# Refining a minibinder against a methyltransferase DNA-binding domain protein

The target is a Chloroflexota protein containing a methylated-DNA-[protein]-cysteine S-methyltransferase DNA-binding domain.

Its sequence, which may cover just one domain: MADNPSYTYNQISLLKTRVFALVRACPVGSVVTYGSLAKAIGYPRAARMVGWMMNEASPGVPAQRVVNSKGELSGSWAFGEPDRMRHLLESEGIIFSSEERIDLKRYGWDPTRDLSQAQIEEIFREVDDASEQASPRLMSLMQNDPASPFKKGS

The starting design, a 91-residue minibinder: SLLDLPPEQREIAKRQLREFMKKNGIKASDVSAEGNEELRKKLLKKLMLIMMFVAETGEEEEPEEEYDEEYAELDMDEMVKEAAELAEKNQ

This is the structural model for those sequences.
């Protein structure tokens, strides 16, 4: 029963699962920017919000493929070990410039450019139901694990 | 800048966090309890995301104003400030 779909915290949870679904759709050997993800979920100016959402990515989300608009690994601090994000991307076939940047013309993937609207809508539909179920489950984990309610997606 | 979030939007964000905590069984004492610094950090990140969303959408709502006894021991204004500062720090 959805008696108040305008609750802000429910919307953020929904957008987060949609962002993660788009990141999972990013091909091996490609990268996606925070800005293009933000655009794809309908909030094109919210790249910083997307960046913070990525800190909650589960291990099955290829968070290493998300970079800033310059192709820099701005989120690498969240991966724990030095250079882990870079090494994951190199193992996927990405070649870095001498400035630790990724050439977005060569490796960039953009969901609104590279997927049809119908494909994006199907991706969102598949995860929207799971998001409604996952929110109560996520909170249960937070309450029952005071040492580490969430595993950081680093 | 979330440091410049209008007062009405700050109040929306505070209420949304309280509602989130109520719906998920998180008591004010859980957040202030010794040894629960990690829960507080996670709630600050949640509050930060709420503030970003409210700023992006321009959401307005009727004056909330109401004092919430259940969460009175939390300094929500300080948490809003900390969340805004967190947003400036790592991006």
């Amino acid at each position: 029963m959805a008696d108040n779909p305008s609750y802000t915290y429910n919307q953020i949870s929904l957008l987060k699962t949609r962002v993660f679904a788009l990141v999972r759709a990013c091909p091996v050997g490609s990268v996606v920017t925070y800005g293009s993800l933000a655009k794809a979920i309908g909030y094109p100016r919210a790249a910083r919000m997307v960046g913070w959402m990525m800190n909650e990515a589960s291990p099955g989300v290829p968070a290493q493929r998300v970079v800033n608009s310059k192709g820099e690994l701005s989120g690498s601090w969240a991966f724990g070990e030095p250079d882990r994000m870079r090494h994951l991307l190199e193992s996927e076939g990405i070649i870095f410039s001498s400035e630790e940047r990724i050439d977005l013309k060569r490796y960039g993937w953009d969901p609104t450019r590279d997927l049809s609207q119908a494909q994006i809508e199907e991706i969102f539909r598949e995860v929207d139901d799971a998001s409604e179920q996952a929110s109560p489950r996520l909170m249960s984990l937070m309450q029952n694990d005071p040492a580490s309610p969430f595993k950081k997606g680093s | 800048s979330l440091l410049d979030l209008p007062p009405e939007q700050r109040e929306i964000a505070k209420r949304q966090l309280r509602e989130f905590m109520k719906k998920n069984g998180i008591k004010a004492s859980d957040v202030s309890a010794e040894g629960n610094e990690e829960l507080r950090k996670k709630l600050l990140k949640k509050l930060m995301l709420i503030m970003m969303f409210v700023a992006e959408t321009g959401e307005e709502e009727e004056p909330e104003e109401e004092y919430d006894e259940e969460y009175a021991e939390l300094d929500m204004d300080e948490m809003v400030k900390e969340a805004a500062e967190l947003a400036e720090k790592n991006q």

The site is largely helical. Target I12, L15, Y43 and M49 form a hydrophobic patch under the binder's third helix. On one side, target T8 and Y9 meet the first helix; on the other, target R48 and W52 meet the fourth.

Every structure and every change in binding described here is a computational prediction, not a measurement. Each variant is built from, and compared with, the best design so far, called the working design.

## 1. F53L

Binder F53, in the third helix, lies against target T8, Q11, I12, L15, Y43 and M49. With leucine in its place, the modelled interaction gets stronger, and F53L enters the working design.

Leucine still touches target Q11, I12, L15 and Y43. Elsewhere, binder F20 reaches target L138, while binder I50 leaves target I12. A smaller hydrophobic side chain probably fits this patch more comfortably, even though it covers less of it.

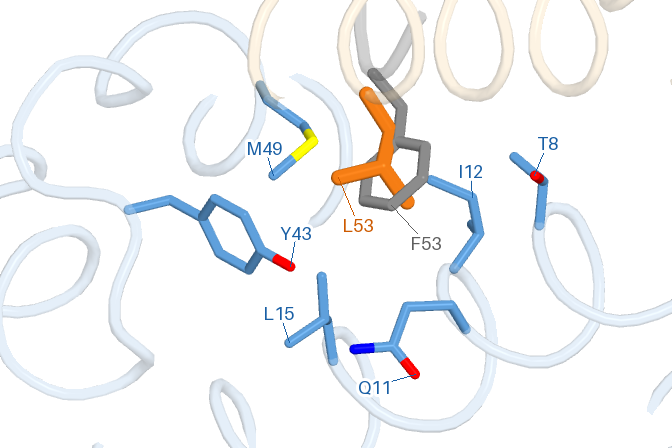
F53L, with the old side chain in gray, the new one in orange, and target residues including I12, L15 and Y43 in blue. Only one of the repeated predictions is pictured each time, with dashes for its possible hydrogen bonds; some don't hold up in repeat predictions, and the text doesn't count them.

## 2. Q91N

This substitution shortens the binder's last residue, Q91, which rests on target W77. The modelled interaction is essentially unchanged, so glutamine stays.

The pose shifts, and asparagine only grazes target R48, W52 and W77. Binder L53 gains target M49 as binder F20 loses target L138. Neither amide seems to contribute much here.

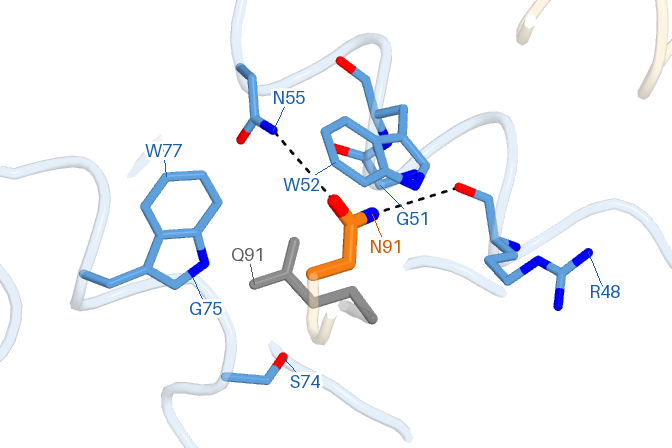
Q91N beside target R48, W52 and W77.

## 3. E19A, L53F and A87N

Binder E19, in the first helix, touches target Y9, and binder L53 occupies the hydrophobic patch. In the fourth helix, the backbone of binder A87 hydrogen-bonds to target R48. Together, these substitutions make the modelled interaction much weaker, and none is kept.

No reliable pose emerges. The starting design formed an interface with phenylalanine at position 53, which suggests that the other substitutions contribute to the loss, but their effects cannot be separated.

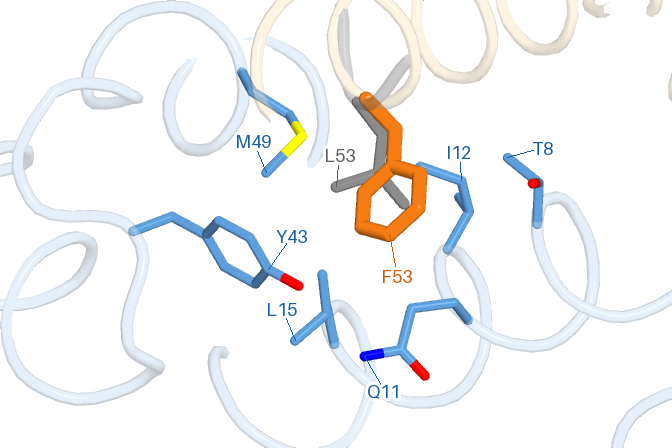
L53F among target I12, L15, Y43 and M49, with the variant overlaid on the earlier pose.

## 4. E56D

Binder E56, late in the third helix, lies against target Y43 and R45 and forms a salt bridge with the arginine. Shortening it to aspartate weakens the modelled interaction, so the working design keeps glutamate.

Aspartate retains those partners and the salt bridge, so its own contacts do not explain the result. Binder F20 loses target L138, while binder M52 and L53 gain target R48 and M49, respectively. Perhaps the shorter side chain reaches its partners with poorer geometry.

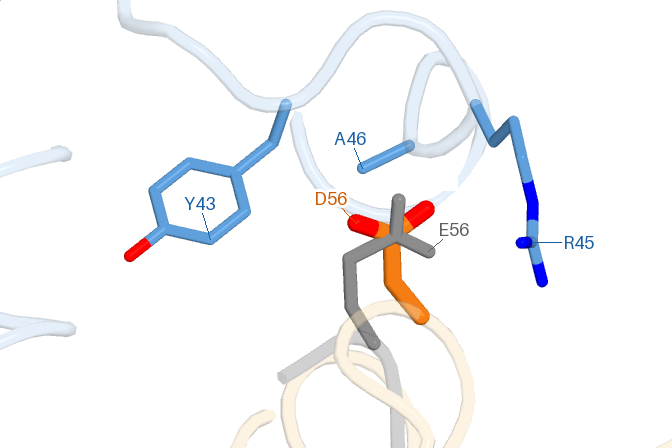
E56D next to target Y43, R45 and A46.

## 5. E56M

The same glutamate, paired with target R45, now becomes an uncharged methionine. The modelled interaction holds about level, and the substitution is not carried forward.

In a shifted pose, methionine settles against target A46 and M49. Hydrophobic contact may compensate for the missing salt bridge. Taken with E56D, this suggests that reach matters here at least as much as negative charge.

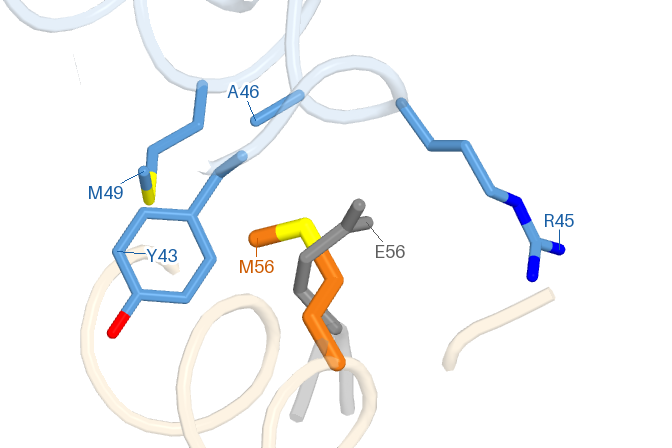
E56M with target Y43, R45, A46 and M49.

## 6. Q16R, K42N and M52F

In the first helix, binder Q16 hydrogen-bonds to the backbone of target P5, T8 and Y9. In the third, binder K42 bonds to the backbone of target L141, and binder M52 touches target M49 and W52. The modelled interaction gets far weaker, and the variant is dropped.

The binder cannot be placed with confidence. Crowding by the larger arginine or phenylalanine is plausible, but no single substitution can be blamed.

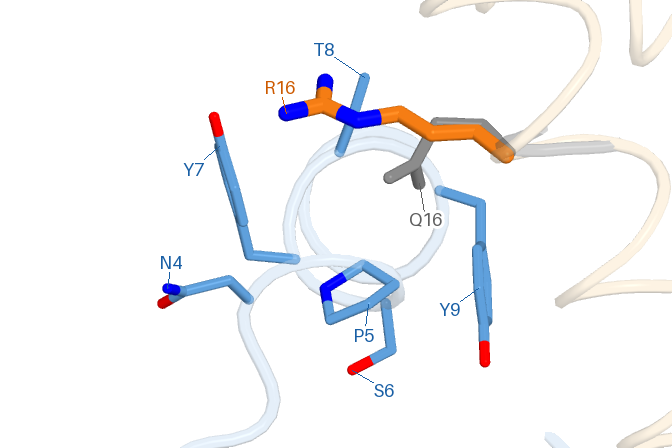
Q16R near target P5, T8 and Y9, superimposed on the earlier pose.

## 7. E88Q

Binder E88, in the fourth helix, only brushes target R48. Removing its charge makes no appreciable difference to the modelled interaction, and the working design stands.

Glutamine finds no lasting partner on the target. Although the glutamate forms a salt bridge with target R48 in the starting design, its charge appears dispensable by this stage.

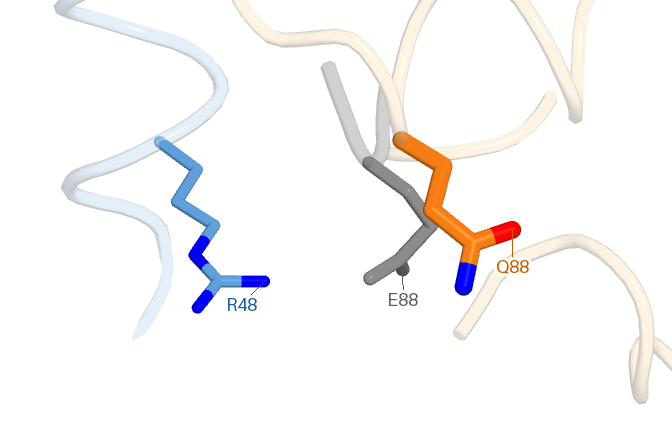
E88Q and target R48.

## 8. E19K

This substitution reverses the charge of binder E19, which leans on target Y9. The modelled interaction weakens sharply, so glutamate remains.

There is no trustworthy pose to inspect, but this time the loss traces to position 19 alone. One possibility is that glutamate steadies the first helix by pairing with binder R15 and K23, each a turn away, whereas lysine repels them.

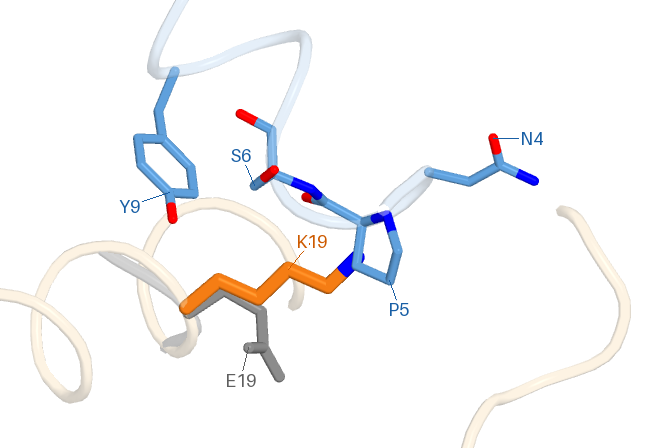
E19K near target N4, P5, S6 and Y9, overlaid on the earlier pose.

## 9. E19D, K42R and E56K

Binder E19 contacts target Y9, binder K42 bonds to the backbone of target L141, and binder E56 pairs with target R45. Replacing all three leaves the modelled interaction much weaker, and the set is discarded.

The binder's placement becomes uncertain. Lysine at position 56 could repel target R45, although the two charge-preserving substitutions may also do harm.

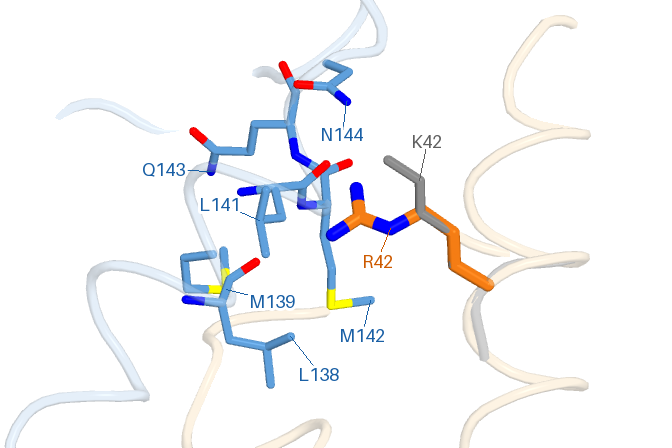
K42R by target L138, L141 and M142, with the variant set onto the earlier pose.

## 10. L53Y

Binder L53 nestles among target Q11, I12, L15 and Y43. With tyrosine there, the modelled interaction is far weaker, and leucine is retained.

The pose moves, and tyrosine touches target T8, Q11, I12 and L15 but not Y43. Both aromatic residues tried here fare worse than leucine, which points to limited room. Tyrosine may pay a further price for bringing a hydroxyl into mostly nonpolar surroundings.

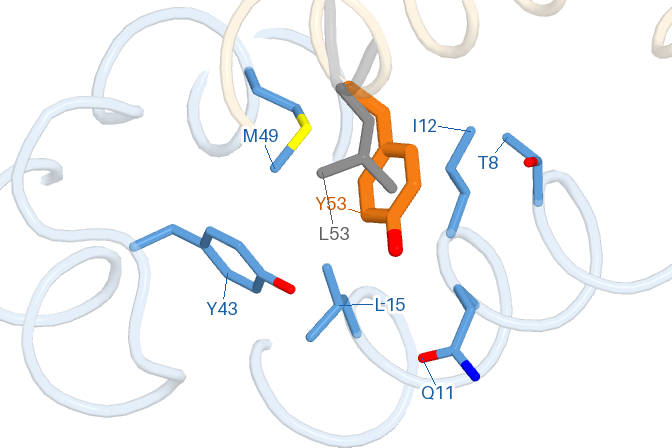
L53Y among target T8, Q11, I12, L15 and Y43.

## 11. L49K

Binder L49, a helical turn from position 53, sits against target I12, M49 and M53. Lysine greatly weakens the modelled interaction and is not adopted.

No dependable pose is found. The likely cause is the cost of taking a charged group out of water and placing it among hydrophobic side chains.

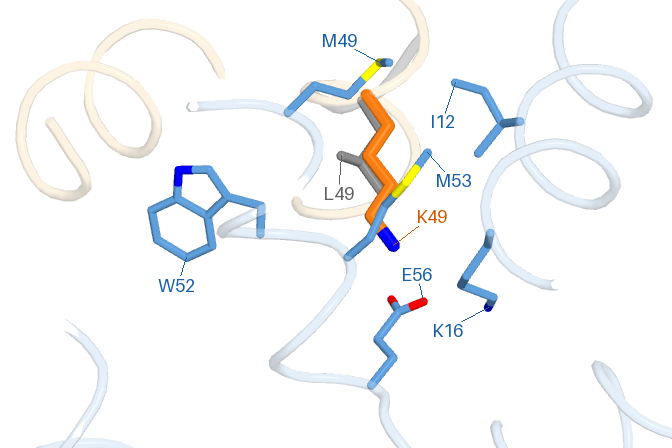
L49K near target I12, M49, W52 and M53, superimposed on the earlier pose.

## 12. K23E, K42E and L49Q

Binder K23, in the first helix, touches target Y9 and hydrogen-bonds to target N10. Binder K42 bonds to the backbone of target L141, while binder L49 meets target I12, M49 and M53. The result is a much weaker modelled interaction, and the working design is unchanged.

The prediction settles on no clear arrangement. A polar residue at position 49 may be unfavorable, as with L49K, but either charge reversal could also be responsible.

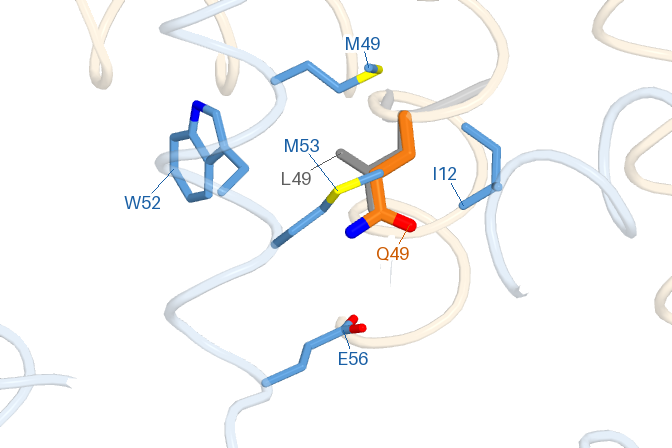
L49Q beside target I12, M49, W52 and M53, overlaid on the earlier pose.

## 13. Q16D, N36T and A87L

Binder Q16 bonds to the backbone of target P5, T8 and Y9. Binder N36, in a loop, has no regular target partner, and binder A87 bonds through its backbone to target R48. The modelled interaction becomes far weaker, so all three substitutions are set aside.

In the altered pose, aspartate touches target Y7 and hydrogen-bonds to T8, but the bonds to P5 and Y9 are gone. Leucine keeps the backbone bond and adds packing against target R48 and W52. Unlike glutamine, a charged aspartate side chain cannot donate hydrogen bonds, which may matter, though this variant does not isolate it.

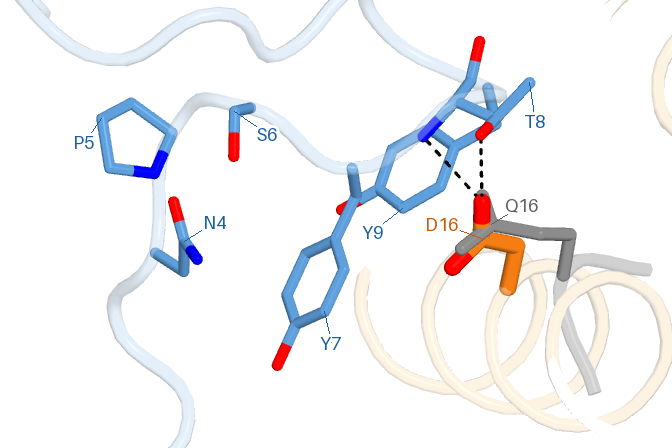
Q16D alongside target P5, Y7, T8 and Y9.

## 14. Q16N, K42H and E60V

Binder Q16 and K42 both hydrogen-bond to target backbone, around T8 and at L141 respectively, while binder loop residue E60 makes no persistent contact. This combination strengthens the modelled interaction, and all three substitutions join the working design.

The pose shifts. Asparagine lies against target T8 and Y9 and bonds to their backbone, histidine rests on target M142, and valine finds no steady partner. Keeping an amide at position 16 and gaining ring packing at 42 may both help, but the credit belongs to the set.

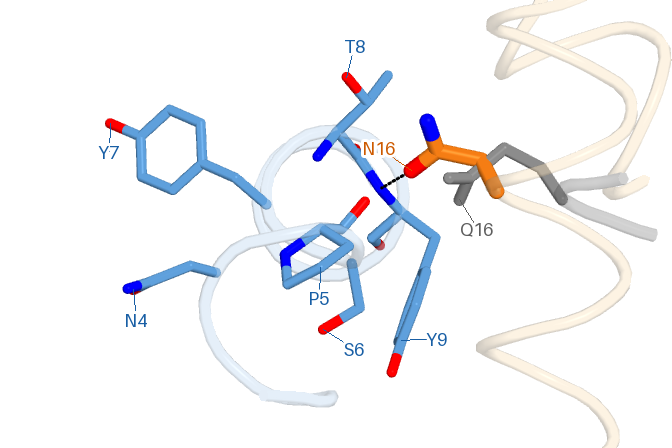
Q16N alongside target P5, Y7, T8 and Y9.

## 15. Q91F

In the current working design, terminal binder Q91 touches target W52 and W77. The modelled interaction gets stronger with phenylalanine, which is carried forward.

The new residue packs against target Y34, G51, W52, G75 and W77, and its backbone hydrogen-bonds to target S74. Binder K89 also meets both tryptophans, and binder K45 gains a hydrogen bond to target N55. A flat, nonpolar ring probably suits this aromatic, glycine-lined surface better than glutamine or asparagine does.

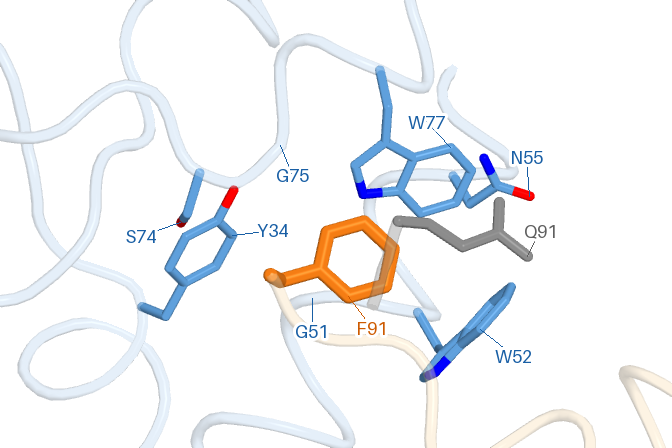
Q91F among target Y34, W52, S74 and W77, with the old binder overlaid on the new pose.

## What the target wants from a binder

The best design overall carries Q16N, K42H, F53L, E60V and Q91F. Its modelled interaction is much stronger than the starting design's, and its interface is predicted with confidence.

Final sequence: SLLDLPPEQREIAKRNLREFMKKNGIKASDVSAEGNEELRKHLLKKLMLIMMLVAETGEVEEPEEEYDEEYAELDMDEMVKEAAELAEKNF

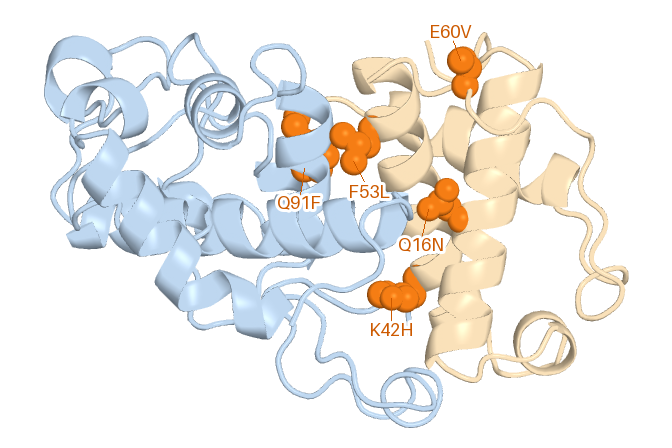
The final complex, with the target in pale blue, the binder in pale orange, and side chains that differ from the start as orange spheres.

At the center of the interface, the predictions favor medium-sized hydrophobic side chains: leucines at binder positions 49 and 53, facing the patch around target I12. At binder position 91 they favor an aromatic ring against target Y34, W52 and W77.

Around target T8 and Y9, the favored design offers an amide at binder position 16 and glutamate at 19. It also sets histidine at binder position 42 against target L138 and M142, although the evidence for positions 16 and 42 comes only from combined substitutions. Binder position 56 appears to need reach, whether from glutamate pairing with target R45 or methionine packing nearby.

The predictions argue against lysine at binder positions 19 and 49, aspartate at 56, and aromatic bulk at 53, especially tyrosine.